Researcher: The target is a glutaredoxin domain-containing protein from Finegoldia: MKLKLYMSEKCPDCVDAIEILKNAGIDYEEINITDSMKNLKEFFTYRDNRKEFESIVKDNKVGVPMITDGKKIVFFEKLEDLRVFDED

The starting minibinder is: SQTMIDLFEFAFQSQVEQMLPLAKSRARARELKKELKKIVKKLRKARTEAQKEEVRAELEALLEQLRGVFGDIDWFRDFADVQRYFLRRALAQ

In silico complex, binder last:
């Protein structure tokens, strides 16, 4: 399955995440949440419905960069975080 | 908190700019896009429920003016709902 990165270019952590992923040769699709209402609505569906977002919402954070394979999600900081997608 | 407000402002302005070809007046749409800065300034300072209500009311007034420029088409209805949702999350504690 192809990984999706929910991101905005206005977010410095997202810029860092893209550099890390590209340097490691990870195949992924960028989902820009600030220049597309469709992408923003998809992101808010995750943010409203996924239990992983409970602490994000409580701390009043946006929740990007976020990586998903459609089943699992991770709030990405480092390559080791991608191991969650290998647990199937 | 500051990142949430920054993304709200950026998303609003980016989406208005992308849809300028649909505007009845591009100049008016850009003028209204710039009016968002006043709302964002108040949003950064809002503490009390009264201050938060003022910010919500000002967004509604701005959206009504943008409705006049873009028309009440499906894109604009979705845009307005998304901006209301985003503002609510930006105002949350």
């Amino acid at each position: 399955m192809k990984l999706k990165l929910y991101m905005s270019e206005k977010c410095p952590d997202c810029v860092d995440a893209i550099e890390i992923l590209k340097n490691a040769g990870i195949d992924y699709e960028e989902i820009n949440i600030t220049d597309s209402m469709k992408n923003l609505k998809e992101f808010f569906t995750y943010r409203d419905n996924r239990k992983e977002f409970e602490s994000i919402v409580k701390d009043n954070k946006v929740g990007v960069p976020m990586i998903t394979d459609g089943k699992k999600i991770v709030f990405f900081e480092k390559l080791e975080d991608l191991r969650v997608f290998d647990e199937d | 908190s500051q990142t949430m407000i920054d993304l709200f402002e950026f998303a609003f302005q980016s989406q208005v700019e992308q849809m300028l070809p649909l505007a009845k007046s591009r100049a008016r749409a850009r003028e209204l896009k710039k009016e968002l800065k006043k709302i964002v300034k108040k949003l950064r300072k809002a503490r009390t429920e009264a201050q938060k209500e003022e910010v919500r009311a000002e967004l509604e007034a701005l959206l009504e003016q943008l409705r006049g420029v873009f028309g009440d088409i499906d894109w604009f209805r979705d845009f307005a709902d998304v901006q209301r949702y985003f503002l609510r999350r930006a105002l949350a504690q």

Modeller: All structures and binding effects discussed here are computed predictions, not laboratory measurements.

Researcher: The first step makes F10A and A11V in the binder's helix 1. F10 rests against target E9, K10 and T34, and A11 against T34. Does the pair weaken or strengthen the grip?

Modeller: It greatly strengthens the predicted grip, and this becomes the baseline. A10 only grazes target K10 and T34, while V11 reaches L40. Binder M4 gains target F44 and R47, and binder Q2 forms a backbone hydrogen bond with target V62, though binder L7 and V82 lose contacts. Valine may help by covering a nonpolar spot, but neither edit can be credited alone.

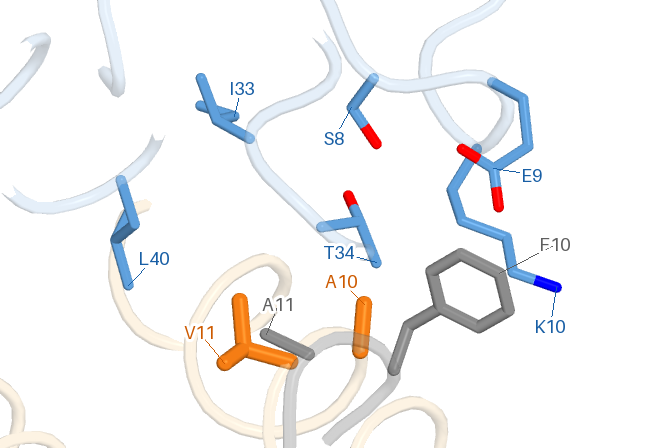
F10A and A11V near target K10, T34 and L40, with old side chains gray, new ones orange and target residues blue. These views use one predicted model apiece and draw its polar contacts as dashes; the text counts only contacts that most of the models share.

Researcher: Binder Q2, in the opening loop, lies against target V62 as well as bonding to its backbone. Does Q2F improve recognition?

Modeller: Yes, predicted recognition improves greatly, and the edit is kept. F2 loses the backbone bond but settles against target S8, K10, C11, V62 and V64. The ring probably buries this loop surface better than a polar amide can.

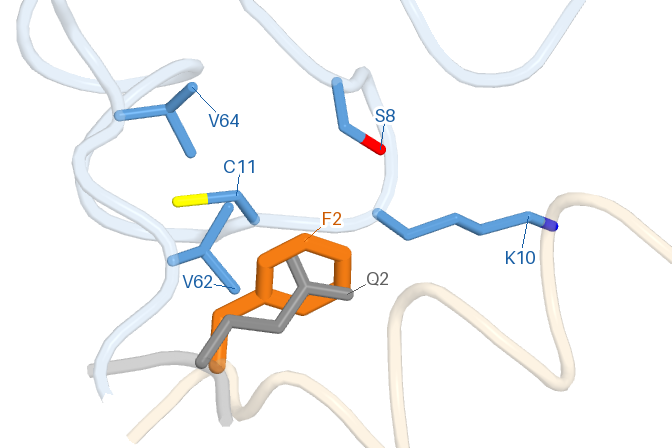
Q2F among target S8, K10, C11, V62 and V64.

Researcher: Q93, at the binder's tail, touches target N60. Would a Q93N variant lose grip?

Modeller: No, its modelled grip stays about the same, and the baseline stands. The shorter amide still meets target N60, so the extra length seems unnecessary.

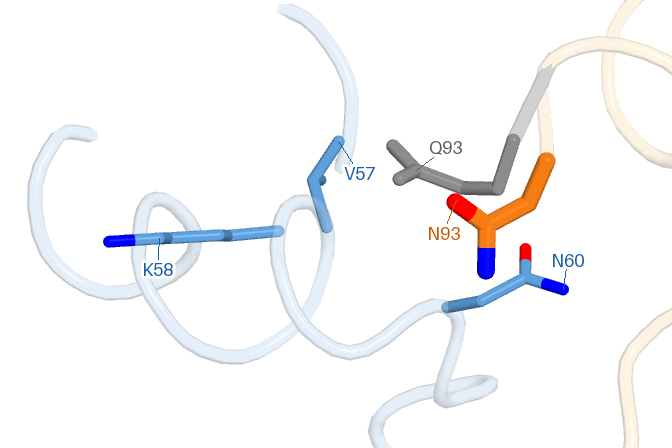
Q93N beside target V57, K58 and N60.

Researcher: In helix 4, binder D78 forms a salt bridge with target K41, and binder F86 lies on target L40 and F44. With D78I and F86R, would the binder hold on more firmly?

Modeller: No, it is predicted to hold far less firmly, so both are dropped. Neither new residue keeps a steady contact. Binder F79 also leaves target M37, and binder Y85 and R89 lose their bonds to target D48. Removing a charge pair and putting a charge on a nonpolar patch could both hurt, and this step cannot separate them.

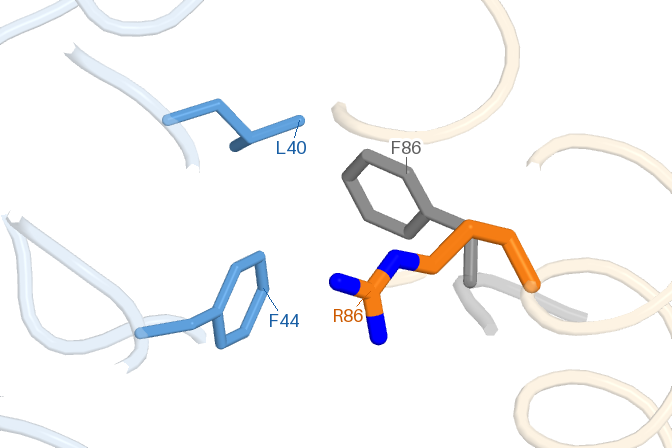
F86R beside target L40 and F44.

Researcher: Binder F2 covers target S8, K10, C11, V62 and V64, while binder M4 touches target F44, R47, K61 and V62. Explain what F2R with M4Y does to binding.

Modeller: It severely impairs computed binding, and the baseline stays. R2 touches target K10 and C11 and bonds to the backbones of K10 and V62, but no longer nestles against the valines. Y4 hydrogen-bonds to target R47 and touches N60, giving up F44, K61 and V62. The new bonds apparently cannot repay the lost nonpolar contact, though either edit could be responsible.

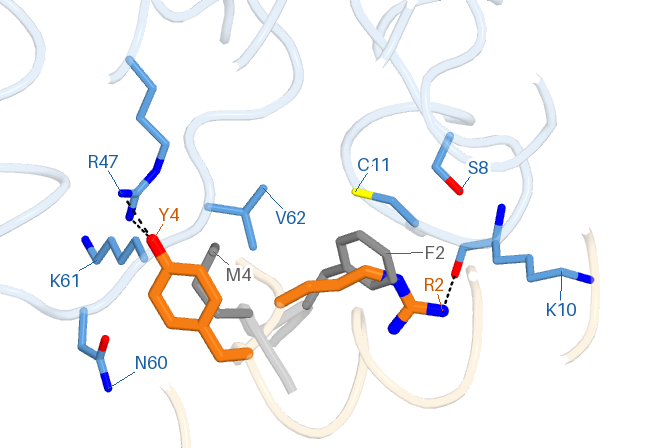
F2R and M4Y with target K10, C11, R47, N60 and V62.

Researcher: Binder F79, in helix 4, leans on target M37. If F79K were the only difference from the baseline, would binding remain the same?

Modeller: No, it is expected to decrease, so F79 stays. Lysine hardly reaches M37. The salt bridge from binder D78 to target K41 goes, as does the bond from binder Q15 to the backbone of target D35. Methionine's greasy side chain likely prefers a nonpolar neighbour.

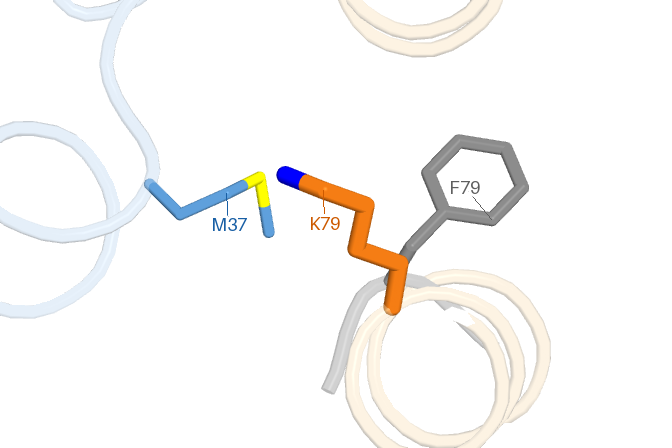
F79K beside target M37.

Researcher: Further along helix 4, binder R89 makes a salt bridge with target D48. Does R89H weaken or strengthen the grip?

Modeller: Neither, the predicted grip is essentially unchanged, and R89 remains. Histidine loses the bridge and only brushes target R47 and N60. The bridge may be worth little because the target's positive R47 sits next to D48.

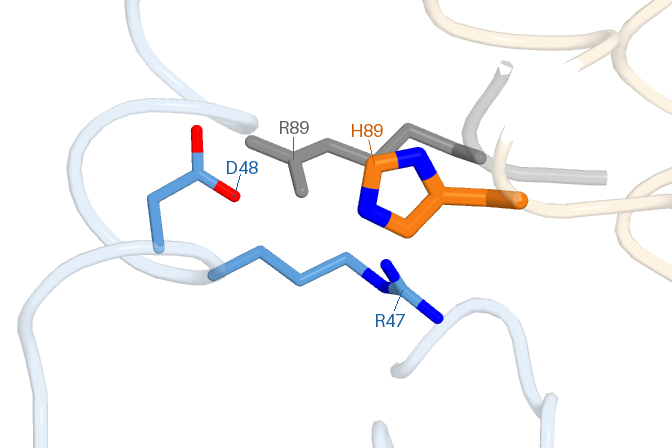
R89H near target R47 and D48.

Researcher: Binder F86 sits on the target's helical residues L40 and F44. Does F86L give better recognition?

Modeller: Yes, modelled recognition improves, and this is the new baseline. L86 keeps both partners, while binder L7 gains the same two and binder A10 settles on target T34, which binder S14 stops resting against. Leucine may keep the patch covered while leaving room for helix 1 to move in.

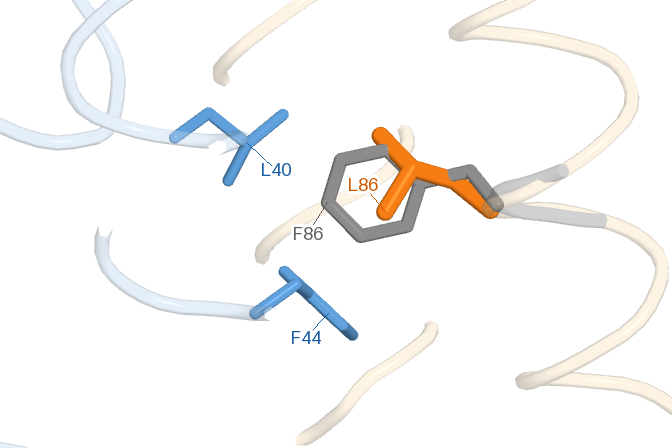
F86L against target L40 and F44.

Researcher: Binder Q93 now hydrogen-bonds to the backbone of target V57 and touches N60. Would Q93L loosen the grip?

Modeller: No, the computed grip is much the same, so the edit is left out. Leucine lies against target K58 and N60 without the hydrogen bond, which suggests that bond is dispensable.

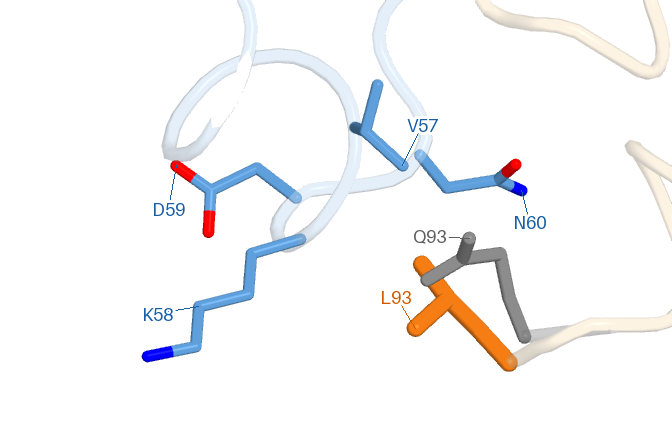
Q93L near target V57, K58 and N60.

Researcher: Binder T3, in the opening loop, skims target N60 and V62, and binder A10 rests on target T34. Would T3L with A10S give a firmer hold?

Modeller: No, the predicted hold is about as firm as before, and neither is kept. Binder L3 and S1 meet target K61, while binder S10 touches target K10 instead of T34. These look like exchanges of little net value, although opposing effects could cancel.

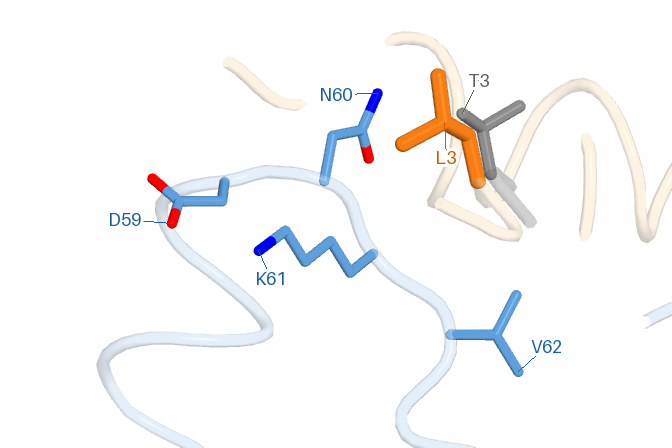
T3L near target N60, K61 and V62.

Researcher: Binder L7, in helix 1, sits among target I33, L40, F44 and V62. What does L7F do to binding?

Modeller: It leaves predicted binding about unchanged, so L7 stays. The ring reaches the same partners. Around it, binder V82 replaces L86 on target L40, and binder Q15 replaces S14 in bonding to the backbone of target T34. The site seems to accept either nonpolar side chain through small rearrangements.

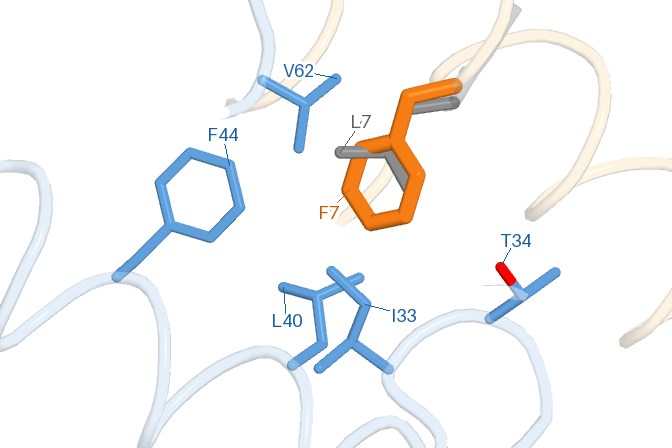
L7F among target I33, L40, F44 and V62.

Researcher: Binder T3 has only glancing contact with target N60 and V62. With T3W as the sole change, would binding remain the same?

Modeller: Yes, it is expected to stay about level, and the baseline holds. Tryptophan leans on target K61, as leucine did, so added bulk against that flexible lysine appears to buy little.

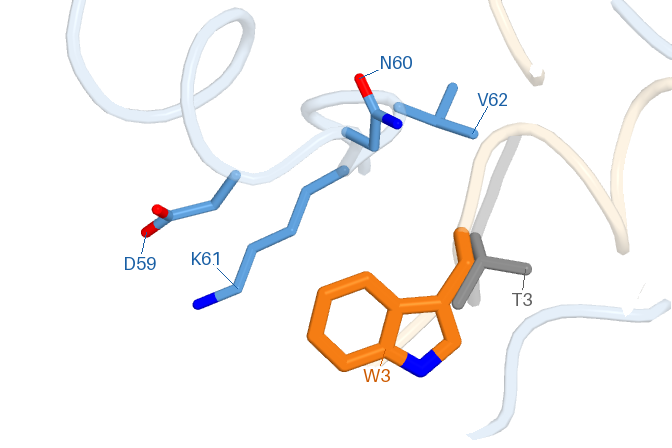
T3W beside target N60, K61 and V62.

Researcher: Back at the tail, binder Q93 contacts target V57 and N60. Does Q93Y weaken or strengthen the grip?

Modeller: Neither, by the prediction, and Q93 is retained. Tyrosine keeps target N60 but loses the bond to V57. A chain end is often mobile, which may explain its indifference.

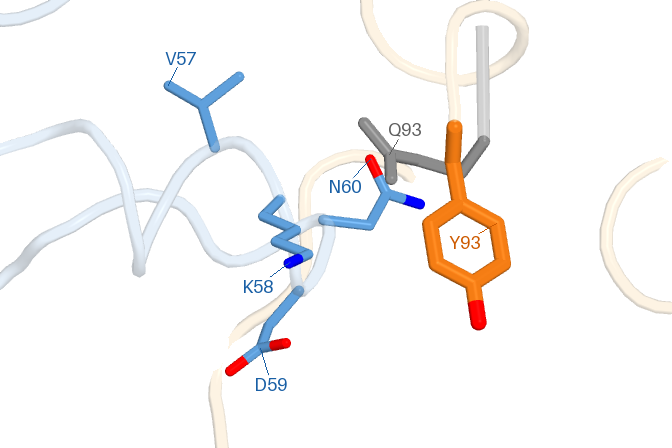
Q93Y near target V57, K58 and N60.

Researcher: Binder M4, in helix 1, lies across target F44, R47 and V62. Does M4Q improve recognition?

Modeller: No, computed recognition is essentially unaffected, and M4 stays. Glutamine turns to target N60, hydrogen-bonding to it and to the backbones of N60 and K61. Binder R89 gains a bond to target N60, while binder L7, Y85 and L86 lose contacts with the target's helix. Polar gains plausibly balance those losses.

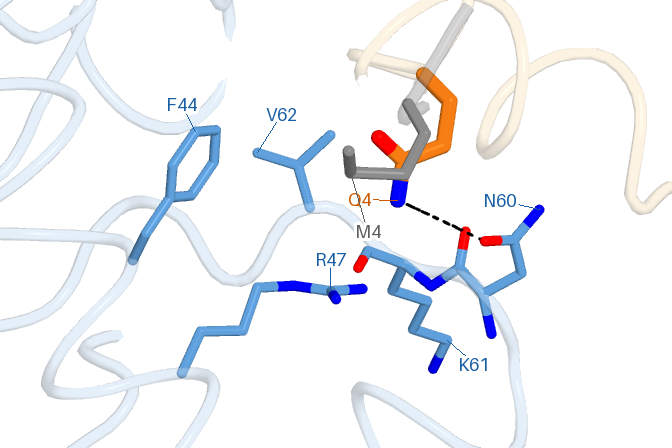
M4Q with target F44, R47, N60, K61 and V62.

Researcher: Binder F2 still covers target S8, K10, C11, V62 and V64. Would an F2L variant lose grip?

Modeller: No, its predicted grip is about the same, and the baseline keeps F2. Leucine gives up target S8 and C11, but holds K10 and both valines and makes a backbone bond with V62. This suggests the site rewards nonpolar bulk, aromatic or not.

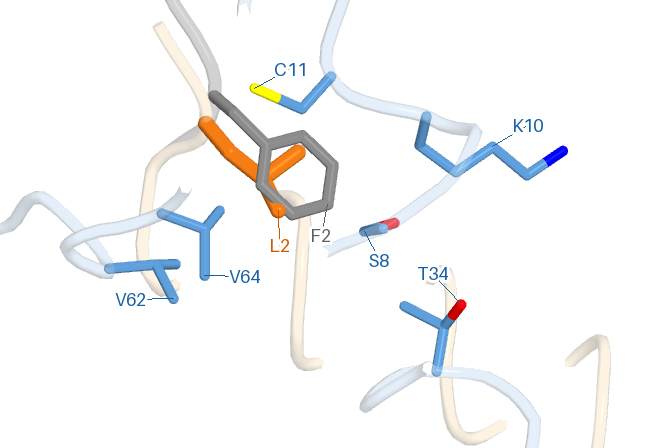
F2L among target S8, K10, C11, V62 and V64.

Researcher: Binder A10 touches target T34. With A10H, would the binder hold on more firmly?

Modeller: No, it is modelled to hold about as firmly, so A10 remains. Histidine reaches target K10 as well as T34. Evidently a larger residue can fit, so the first step's gain may not be simply a matter of making room.

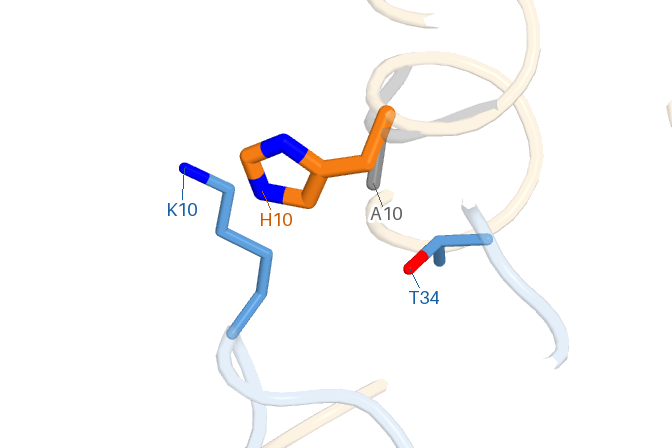
A10H beside target K10 and T34.

Researcher: Binder R89 pairs with target D48 but sits near the like charge of R47. Explain what R89M does to binding.

Modeller: It leaves expected binding about where it was, and is not carried forward. Methionine just grazes target R47, which binder M4 no longer touches. As with histidine, losing an attraction and a repulsion together may roughly cancel.

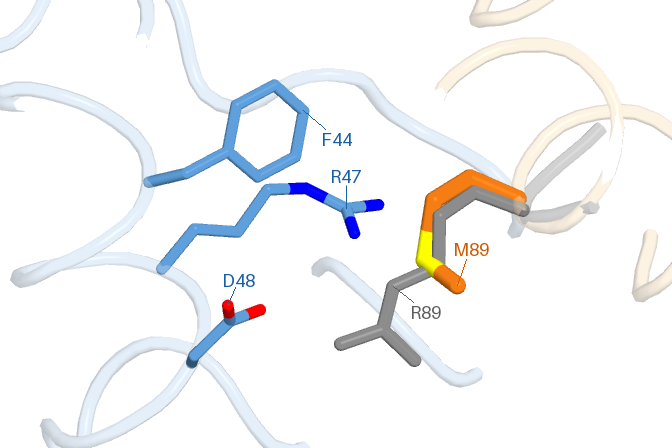
R89M near target F44, R47 and D48.

Researcher: Binder M4 touches target F44, R47 and V62, and binder Q93 contacts target V57 and N60. If M4T and Q93V were the only differences, would binding remain the same?

Modeller: Yes, predicted binding is about the same, and neither is adopted. T4 hydrogen-bonds to target N60, including backbone to backbone, and V93 also touches N60. Binder R89 loses its bridge to target D48. Threonine may trade nonpolar contact for polar bonds much as glutamine does, though it is not seen alone.

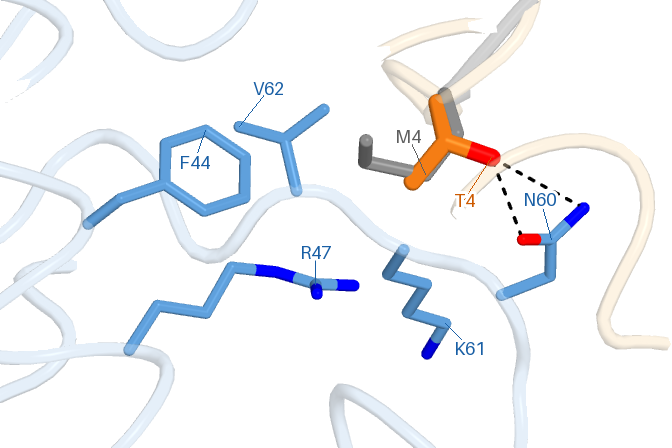
M4T with target F44, R47, N60 and V62.

Researcher: Which design is best overall?

Modeller: The baseline carrying Q2F, F10A, A11V and F86L. It is predicted to bind far better than the start, and its interface is modelled with confidence.

Its sequence is: SFTMIDLFEAVFQSQVEQMLPLAKSRARARELKKELKKIVKKLRKARTEAQKEEVRAELEALLEQLRGVFGDIDWFRDFADVQRYLLRRALAQ

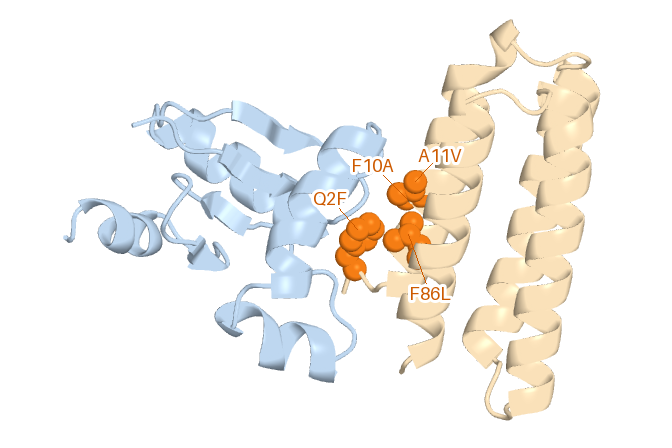
The whole final complex, target pale blue and binder pale orange, with side chains that differ from the start as orange spheres.

Researcher: What does this target want from a binder?

Modeller: The predictions favor nonpolar cover in three places. Binder position 2 suits phenylalanine or leucine against target K10, V62 and V64. The patch around target L40 and F44 takes leucine or phenylalanine at binder position 7 and prefers leucine to phenylalanine at 86, with V11 alongside, whose benefit is seen only together with F10A. Target M37 is better served by phenylalanine than lysine at binder position 79.

Around these, binder S14, Q15 and Q18 bond to the target's T34 and D35 loop, binder D78 pairs with target K41, and binder Y85 bonds to target D48, though no step isolates their worth. Binder positions 3, 10, 89 and 93 tolerate several side chains, and position 4 accepts methionine or a polar residue that bonds to target N60.

The predictions mainly argue against positive charge on the nonpolar contacts. Lysine at binder position 79 lowers predicted binding by itself, and the largest losses come from paired edits that include arginine at 2 or 86.